A binder for this site on the HNH endonuclease from Clostridium had to cover a chemically mixed surface. Nonpolar side chains on helices, a strand and several loops lay among lysines and exposed backbone groups, so burying the greasy parts also meant accommodating charges and hydrogen-bonding partners that would otherwise face water.

The target sequence was: MSSEIHFCAICGSSYAVEDHHIMFRSQIKPLEKCPYNHIYLCPKHHRDPKEGVHFNAELDAKLKAAFKLQLEKLFTKDTYTLREIRDILKIGNNAVNKLCKNMWTYEGRYKRDDIIRACTSKYIE

The starting design, a 73-residue minibinder, was: MSEFQEELKKIKKELEKALKEGIPSTTEIVDYAYKLLKKLAKKRGGKLSEEEEKQMTQLILAFIVRSLIHQQQ

A model of the two together, with the target as the first chain:
């Protein structure tokens, strides 16, 4: 028996909960293993044709807003090294390089707002 | 149930109460959640396992989402 119990983030149900990527792999692949990019949803809020996140743009937008808010709490400094970004997001070396590939550096460091934008901007361009 | 799971359950109940009774903004719920989880981490000597950190992350995300839904009503 797993020591972890997962609950739907919306309603608290533990029934048949599934892992959902807030930023889809097709949107921002480097965030695939980032734990802050994962949330658990029951079938009603995940797959239901009326209320499920894949068919409910309002819910999807709220999940993305929650992810951005959490990033704002995790990134408290003005600038970060690549290694610091990797460790905060808990992703691999290749993933953080890809995430930051086209970002400007300032004295070898990345600005907070640019990092958060890179994690949240794929659906905006 | 482990000691960590019992503490996390208590934090969940406190956050549910705060959401219903009067924390007026999502920022305040998030700040309160982080305060409670910081106390838990400090109680455990400042070190949490990878799985424990994941569970705390999931709790925070859930309450941010629930706060955002609540405000729309």
């Amino acid at each position: 028996m797993s020591s972890e119990i997962h609950f739907c983030a919306i309603c608290g149900s533990s029934y048949a909960v599934e892992d959902h990527h807030i930023m889809f792999r097709s949107q921002i692949k480097p965030l695939e293993k980032c734990p802050y990019n994962h949330i658990y949803l029951c079938p009603k809020h995940h797959r239901d044709p009326k209320e499920g996140v894949h068919f409910n743009a309002e819910l999807d937008a709220k999940l993305k807003a929650a992810f951005k808010l959490q990033l704002e709490k995790l990134f408290t400094k003005d600038t970060y090294t690549l290694r610091e970004i990797r460790d905060i997001l808990k992703i691999g070396n290749n993933a953080v390089n890809k995430l930051c590939k086209n970002m400007w550096t300032y004295e070898g460091r990345y600005k907070r707002d640019d990092i958060i934008r890179a994690c949240t901007s794929k659906y905006i361009e | 149930m482990s000691e960590f799971q019992e503490e996390l359950k208590k934090i969940k109940k406190e956050l549910e109460k705060a959401l219903k009774e009067g924390i007026p903004s999502t920022t305040e719920i998030v700040d309160y959640a982080y305060k409670l989880l910081k106390k838990l981490a400090k109680k455990r000597g400042g070190k949490l396992s990878e799985e424990e950190e994941k569970q705390m992350t999931q709790l925070i995300l859930a309450f941010i989402v629930r706060s955002l839904i609540h405000q729309q009503q």

Every structure and binding outcome described here came from computational prediction, and none was tested by experiment. The binder met the target mainly through its third helix, with help from its second. Each variant was made from the best design so far and compared with it. Target residues are always identified as such, and all others belong to the binder.

The first variant was V30→P + V65→G. V30, in the second helix, had rested against target K73, and V65, in the third, against target L63 and A66. Predicted binding was sharply reduced, and the starting design was retained. No reliable bound arrangement emerged. Proline lacks a backbone NH and glycine is very flexible, so either could have destabilized its helix.

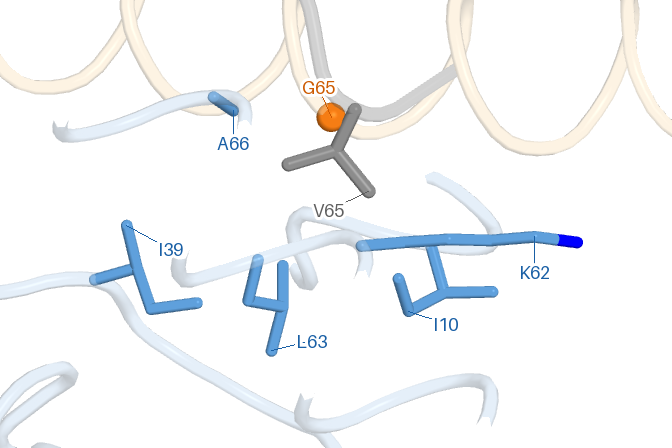
V65→G is shown near target I10, K62, L63 and A66, with the old side chain in gray, the new in orange and target residues in blue, as in all close-ups. Only one of the repeated predictions is pictured each time, with dashes for its possible hydrogen bonds; only those that persist from model to model count as bonds in the text.

T57→I altered a third-helix threonine that lay against target Y36. The edit was predicted to be beneficial and was carried forward. Isoleucine reached both P35 and Y36 in that target loop. Elsewhere, V30 picked up target L69, V65 picked up target I10, and Y34 formed a hydrogen bond to target Q70. A larger, wholly nonpolar side chain probably suited the proline and tyrosine rings better, and may have helped seat the rest of the binder.

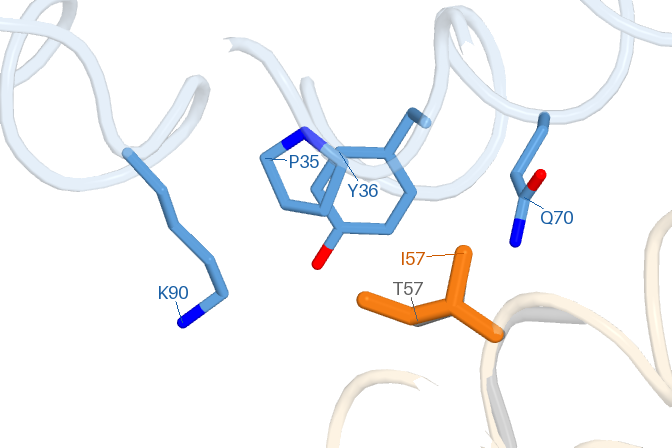
T57→I is shown with target P35, Y36, Q70 and K90.

I60→N + L68→Q put amides at two third-helix positions. I60 had only grazed target Q70, while L68 had leaned on target K62 and A65. The pair was predicted to be deleterious and was dropped. N60 made a hydrogen bond to target Q70, but Q68 hardly met the target helix, and the recently gained contacts of Y34 and V65 disappeared. One new hydrogen bond apparently could not repay the lost packing, although the cost could not be divided between the edits.

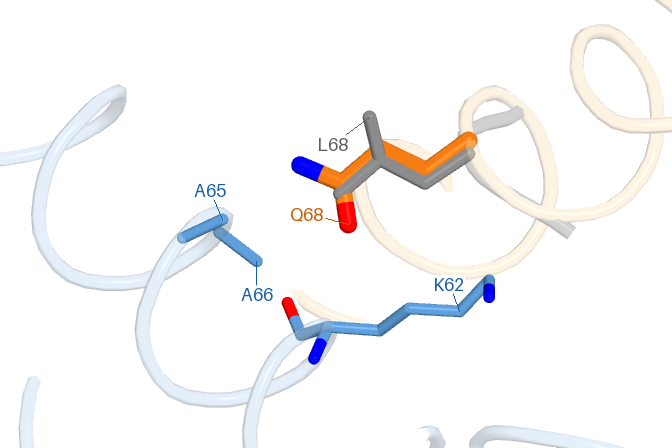
L68→Q is shown with target K62, A65 and A66.

In P24→M + Y34→L, the loop proline had no persistent target contact, while the second-helix tyrosine had packed against target K73 and hydrogen-bonded to target Q70. Predicted binding was improved, and both edits joined T57→I in the best design so far. M24 also made no lasting contact. L34 gave up the hydrogen bond but stayed on target K73, and I60 now settled against target Q70. Leucine may have fitted the lysine's hydrocarbon stem more comfortably, or methionine may have acted through the loop's shape.

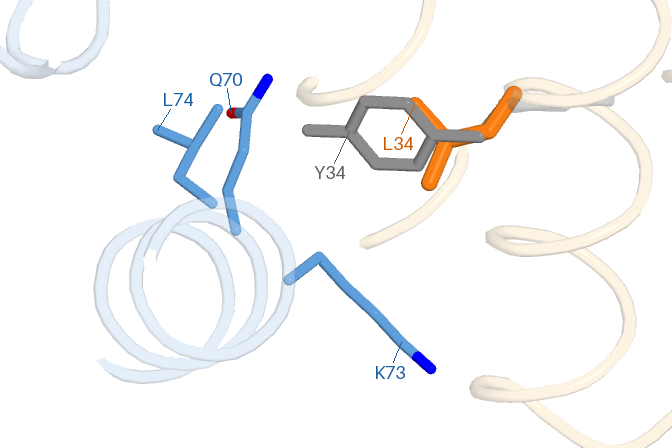
Y34→L is shown with target Q70, K73 and L74.

K39→E reversed the charge of a second-helix residue that did not consistently touch the target. The edit was predicted to be neutral and was not kept. Glutamate found no partner either, suggesting that charge this far from the interface mattered little.

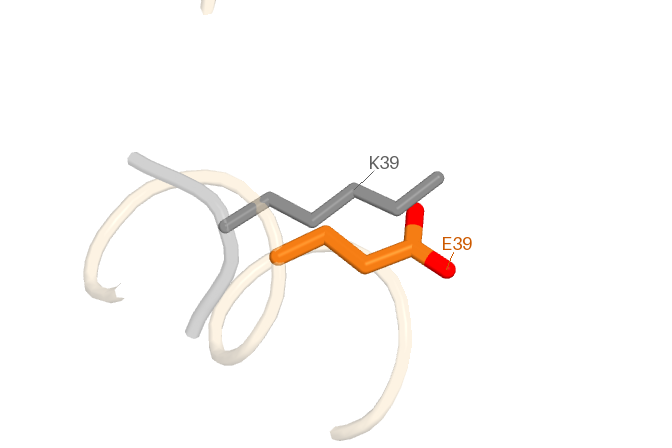
K39→E is shown with no target residue close enough to be drawn.

I64→V removed one carbon from a third-helix side chain that sat on target A66 and L69. The predicted loss of binding was large, and isoleucine stayed. Valine retained only target A66, and I60 came away from target Q70. The shorter side chain probably left a gap in the nonpolar packing that also loosened its neighbor.

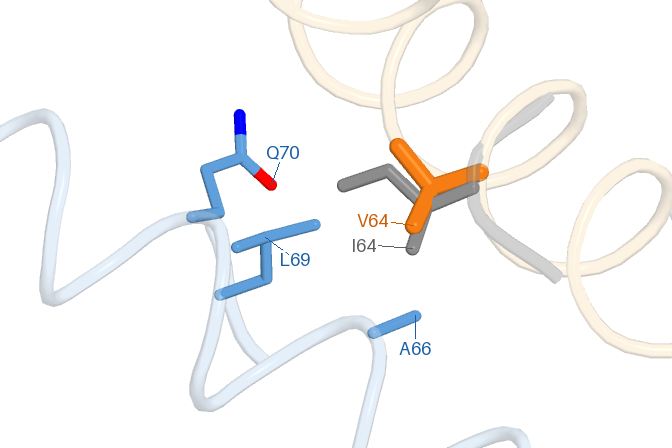
I64→V is shown with target A66, L69 and Q70.

I64→M + V65→L lengthened two adjacent side chains, the first contacting target A66 and L69 and the second target I10 and L63. This variant was predicted to be strongly deleterious and was set aside. Both residues kept their partners, with M64 adding target Q70 and L65 adding target K62. However, I60 lost target Q70 and L61 lost target A66. The extra reach may have come at the expense of a close fit along the helix.

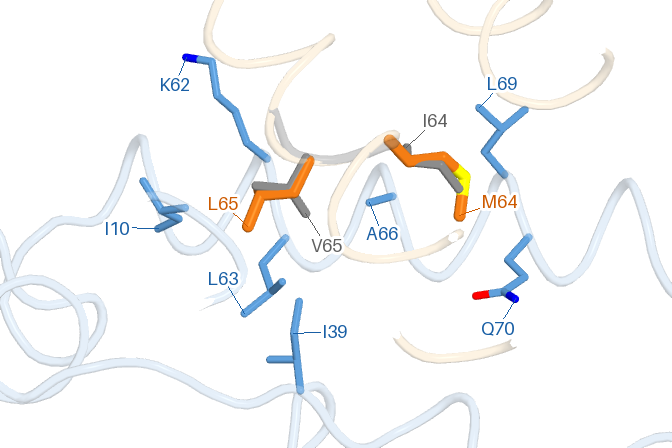
I64→M + V65→L is shown with target I10, K62, L63, A66, L69 and Q70.

V30→A trimmed the valine that by now touched target L69 and K73. Predicted binding was essentially unchanged, so the best design so far kept valine. Alanine still met target L69 but no longer reached target K73. That contact seemed dispensable, which suggested that any harm from the earlier proline involved more than lost valine packing.

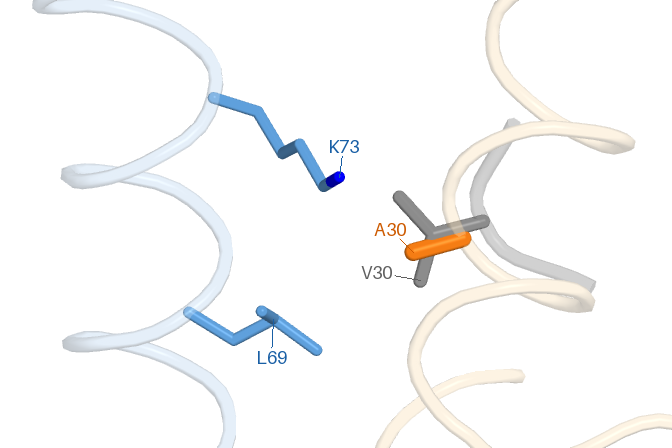
V30→A is shown with target L69 and K73.

E53→D + R66→F changed two third-helix residues, a glutamate salt-bridged to target K90 and an arginine lying across target A9 and I10. Predicted binding fell steeply, and neither edit was adopted. D53 preserved the salt bridge, but F66 had no stable contact and L68 lost target K62. This pointed toward position 66 without isolating it: a flexible arginine can drape over a loop in a way that a rigid ring may not.

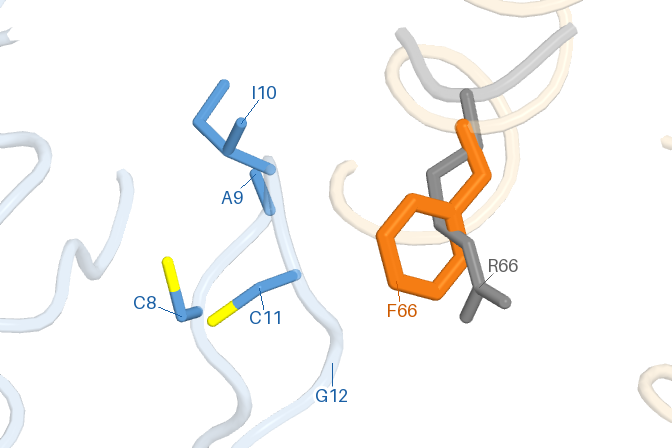
R66→F is shown beside target residues C8 to G12, including A9 and I10.

T27→N + I64→M involved a second-helix threonine that just brushed target K73 and the isoleucine on target A66 and L69. The combination was predicted to be deleterious and was discarded. N27 hydrogen-bonded to target K73, and M64 again extended to target Q70. As before, I60 lost target Q70 and L61 lost target A66. The same disturbance in both M64 variants made methionine the likelier cause.

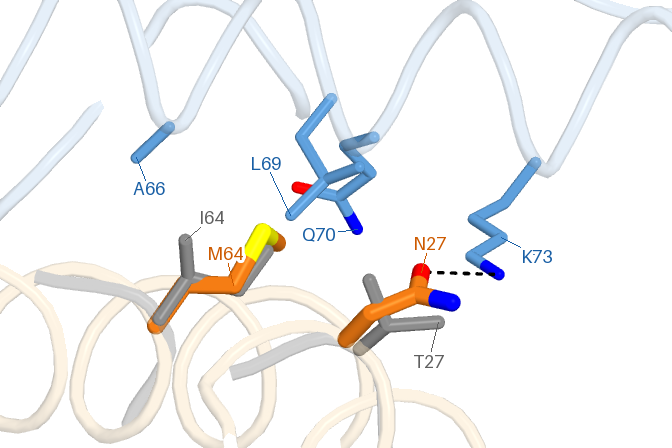
T27→N + I64→M is shown with target A66, L69, Q70 and K73.

E51→K replaced a third-helix glutamate that touched target E4, bringing two negative charges together. The predicted effect was neutral, and the edit was left behind. Lysine removed the like-charge pairing and still touched target E4, but formed no salt bridge, while L68 lost a contact with target A66. Water may already have screened much of the original repulsion.

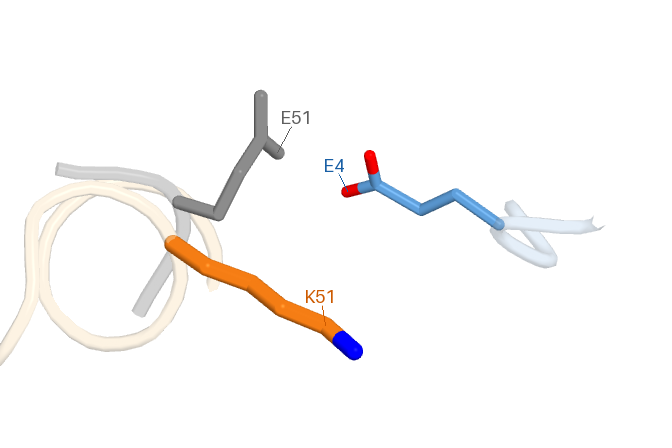
E51→K is shown with target E4.

D31→E + I57→S lengthened the second-helix aspartate paired with target K73 and shrank the isoleucine on target P35 and Y36. Predicted binding was greatly reduced, so both original residues remained. E31 maintained the salt bridge. S57 kept target Y36 and gained a backbone hydrogen bond with target Q70, but lost target P35. Together with the result of T57→I, this suggested that position 57 needed nonpolar bulk, though a cost from E31 could not be excluded.

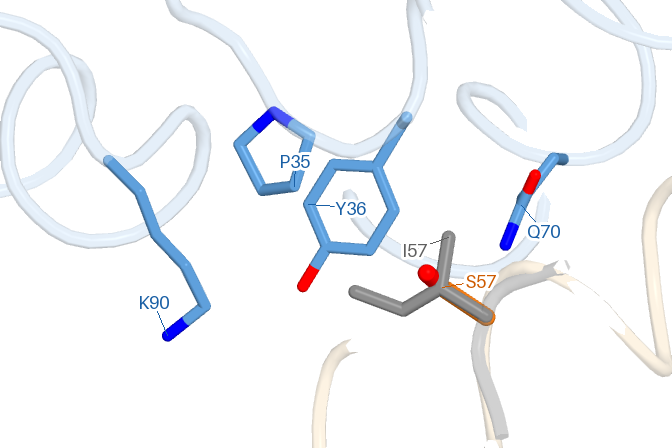
I57→S is shown with target P35, Y36, Q70 and K90.

T27→N + V65→L combined edits to the threonine at the fringe of target K73 and the valine on target I10 and L63. It was predicted to be neutral and did not displace the best design so far. N27 again bonded to target K73, and L65 again added target K62. R66 traded packing on target A9 for a hydrogen bond to its backbone, and I69 lost target K62. Since these edits were tolerated together, yet each fared poorly alongside M64, the case against methionine grew stronger.

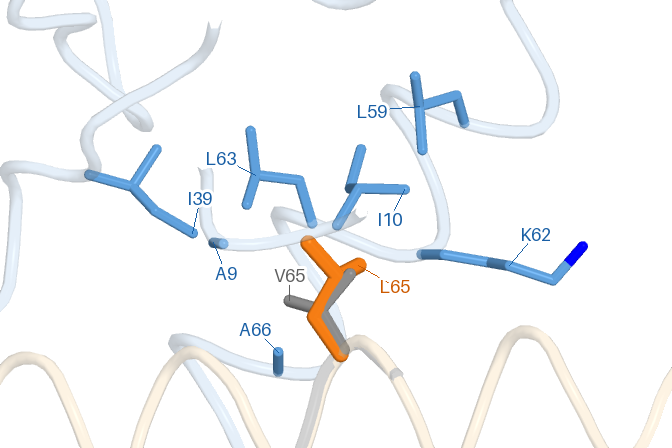
V65→L is shown with target A9, I10, L59, K62, L63 and A66.

Q58→N shortened a third-helix glutamine that hydrogen-bonded to the backbone of target H38 and packed against target Y40. Predicted binding stayed about level, and glutamine was retained. Asparagine kept target Y40 but missed the hydrogen bond, and L68 slipped off target A66. The bond may have contributed little, because such groups can bond to water instead.

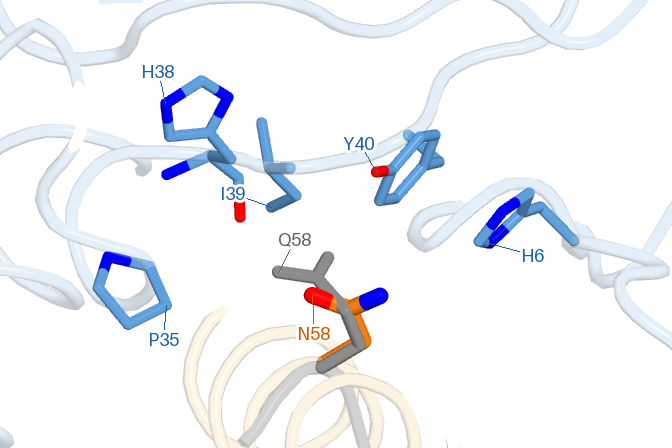
Q58→N is shown with target H6, P35, H38, I39 and Y40.

Q58→V + I69→V edited that same glutamine, on target H38 and Y40, and a third-helix isoleucine touching target I10 and K62. The pair was predicted to be severely deleterious and was rejected. The complex could not be modelled with confidence, leaving no contacts to explain the result. Valine's shorter reach and modest helix-forming tendency could have mattered at either position.

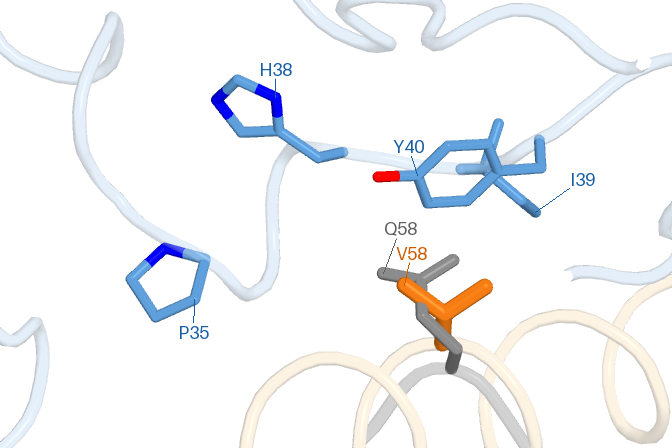
Q58→V is shown with target P35, H38, I39 and Y40.

I69→D placed a charge where isoleucine had spanned target I10 and K62. Predicted binding was reduced, and the edit went no further. Aspartate formed a salt bridge with target K62 but left target I10. Q58 gained a hydrogen bond to the backbone of target Y40, while R66 lost target A9 and L68 lost target A65 and A66. The polar gains probably did not cover the cost of removing water from a carboxylate and surrendering nonpolar contact.

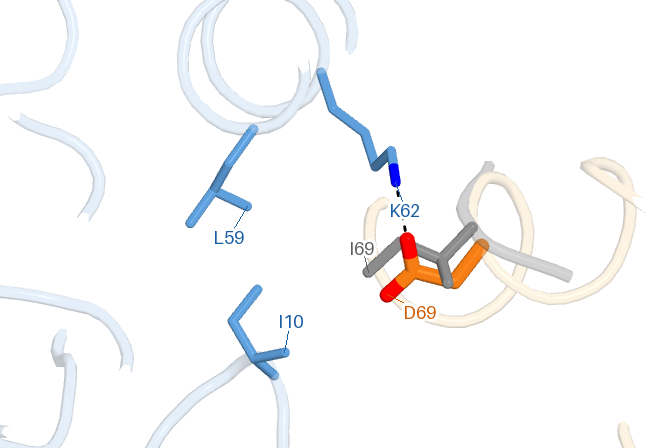
I69→D is shown with target I10, L59 and K62.

L34→W enlarged the leucine resting on target K73. This edit was predicted to be deleterious, so leucine stayed. Tryptophan contacted target L74 instead of K73. Its broad ring may have been unable to occupy the place that both tyrosine and leucine had taken along the lysine.

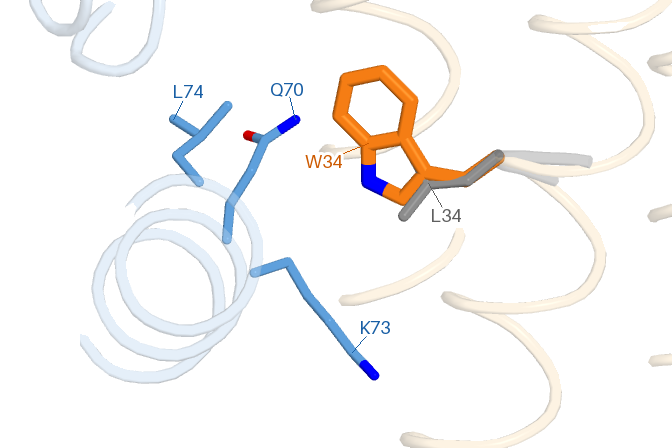
L34→W is shown with target Q70, K73 and L74.

L61→Y + L68→V changed two third-helix leucines, one on target A66 and the other on target K62, A65 and A66. A large drop in binding was predicted, and both leucines were retained. No dependable placement of the binder was found. Tyrosine may have crowded the interface, or valine may have fallen short of the target helix, but the two possibilities could not be separated.

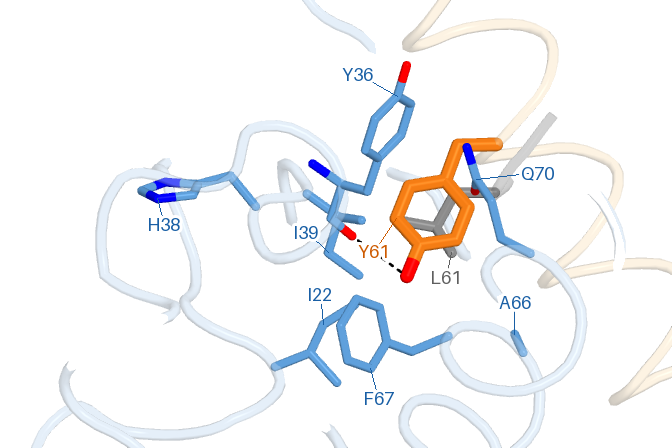
L61→Y is shown with target I22, Y36, H38, A66, F67 and Q70.

A62→S + Q72→D altered a third-helix alanine on target A9 and a glutamine near the binder's end that hydrogen-bonded to target E58 and K62 and packed on the latter. Predicted binding was improved, and both edits were carried forward. S62 stayed against target A9 and added a hydrogen bond to its backbone. D72 replaced the glutamine's hydrogen bonds with a salt bridge to target K62, while L68 lost target A65 and A66. Either edit could have supplied the gain. Unlike D69, this aspartate reached the lysine without replacing a hydrophobic residue, which may explain the contrast.

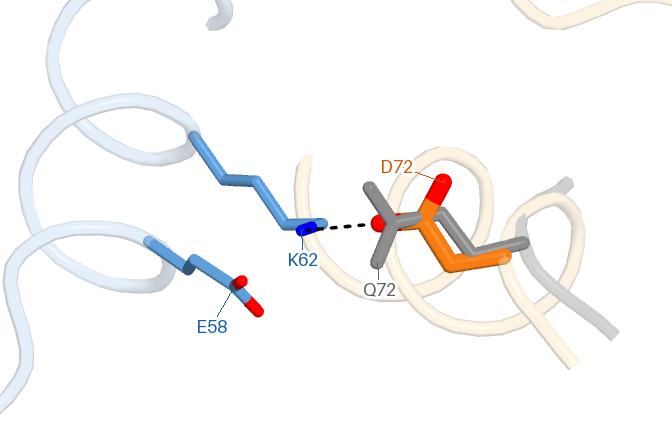
Q72→D is shown with target E58 and K62.

That variant was the best overall. It carried P24→M + Y34→L + T57→I + A62→S + Q72→D, had a confidently modelled interface, and was predicted to bind far better than the starting design.

Its sequence was: MSEFQEELKKIKKELEKALKEGIMSTTEIVDYALKLLKKLAKKRGGKLSEEEEKQMIQLILSFIVRSLIHQDQ

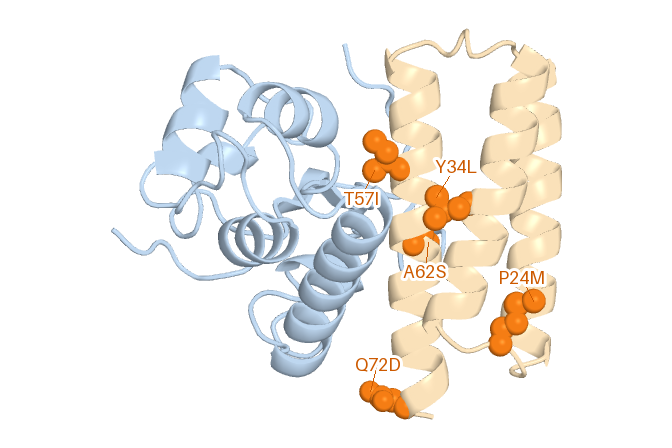
The final complex is shown with the target in pale blue, the binder in pale orange and the side chains that differ from the start as orange spheres.

The predictions favored a closely fitted nonpolar face on the binder's third helix. The clearest preferences were isoleucine at 57 against target P35 and Y36, isoleucine at 64 against target A66 and L69, and a hydrophobic residue at 69 against target I10 and K62. Paired edits gave weaker support for leucines at 61 and 68, arginine at 66 over target A9 and I10, and valine or leucine at 65 on target L63. On the second helix, leucine at 34 suited target K73 better than tryptophan.

Around this face, the favored design placed acidic side chains at 31, 53 and 72 against target K73, K90 and K62, and a small hydroxyl at 62 against the backbone of target A9, though their individual contributions were not isolated. Positions 30, 39, 51 and 58 each tolerated a substitution. The predictions argued against shortening or lengthening I64, exchanging nonpolar packing for a hydrogen bond or salt bridge and, less certainly, putting large rings at 61 or 66, or proline or glycine within the contacting helices.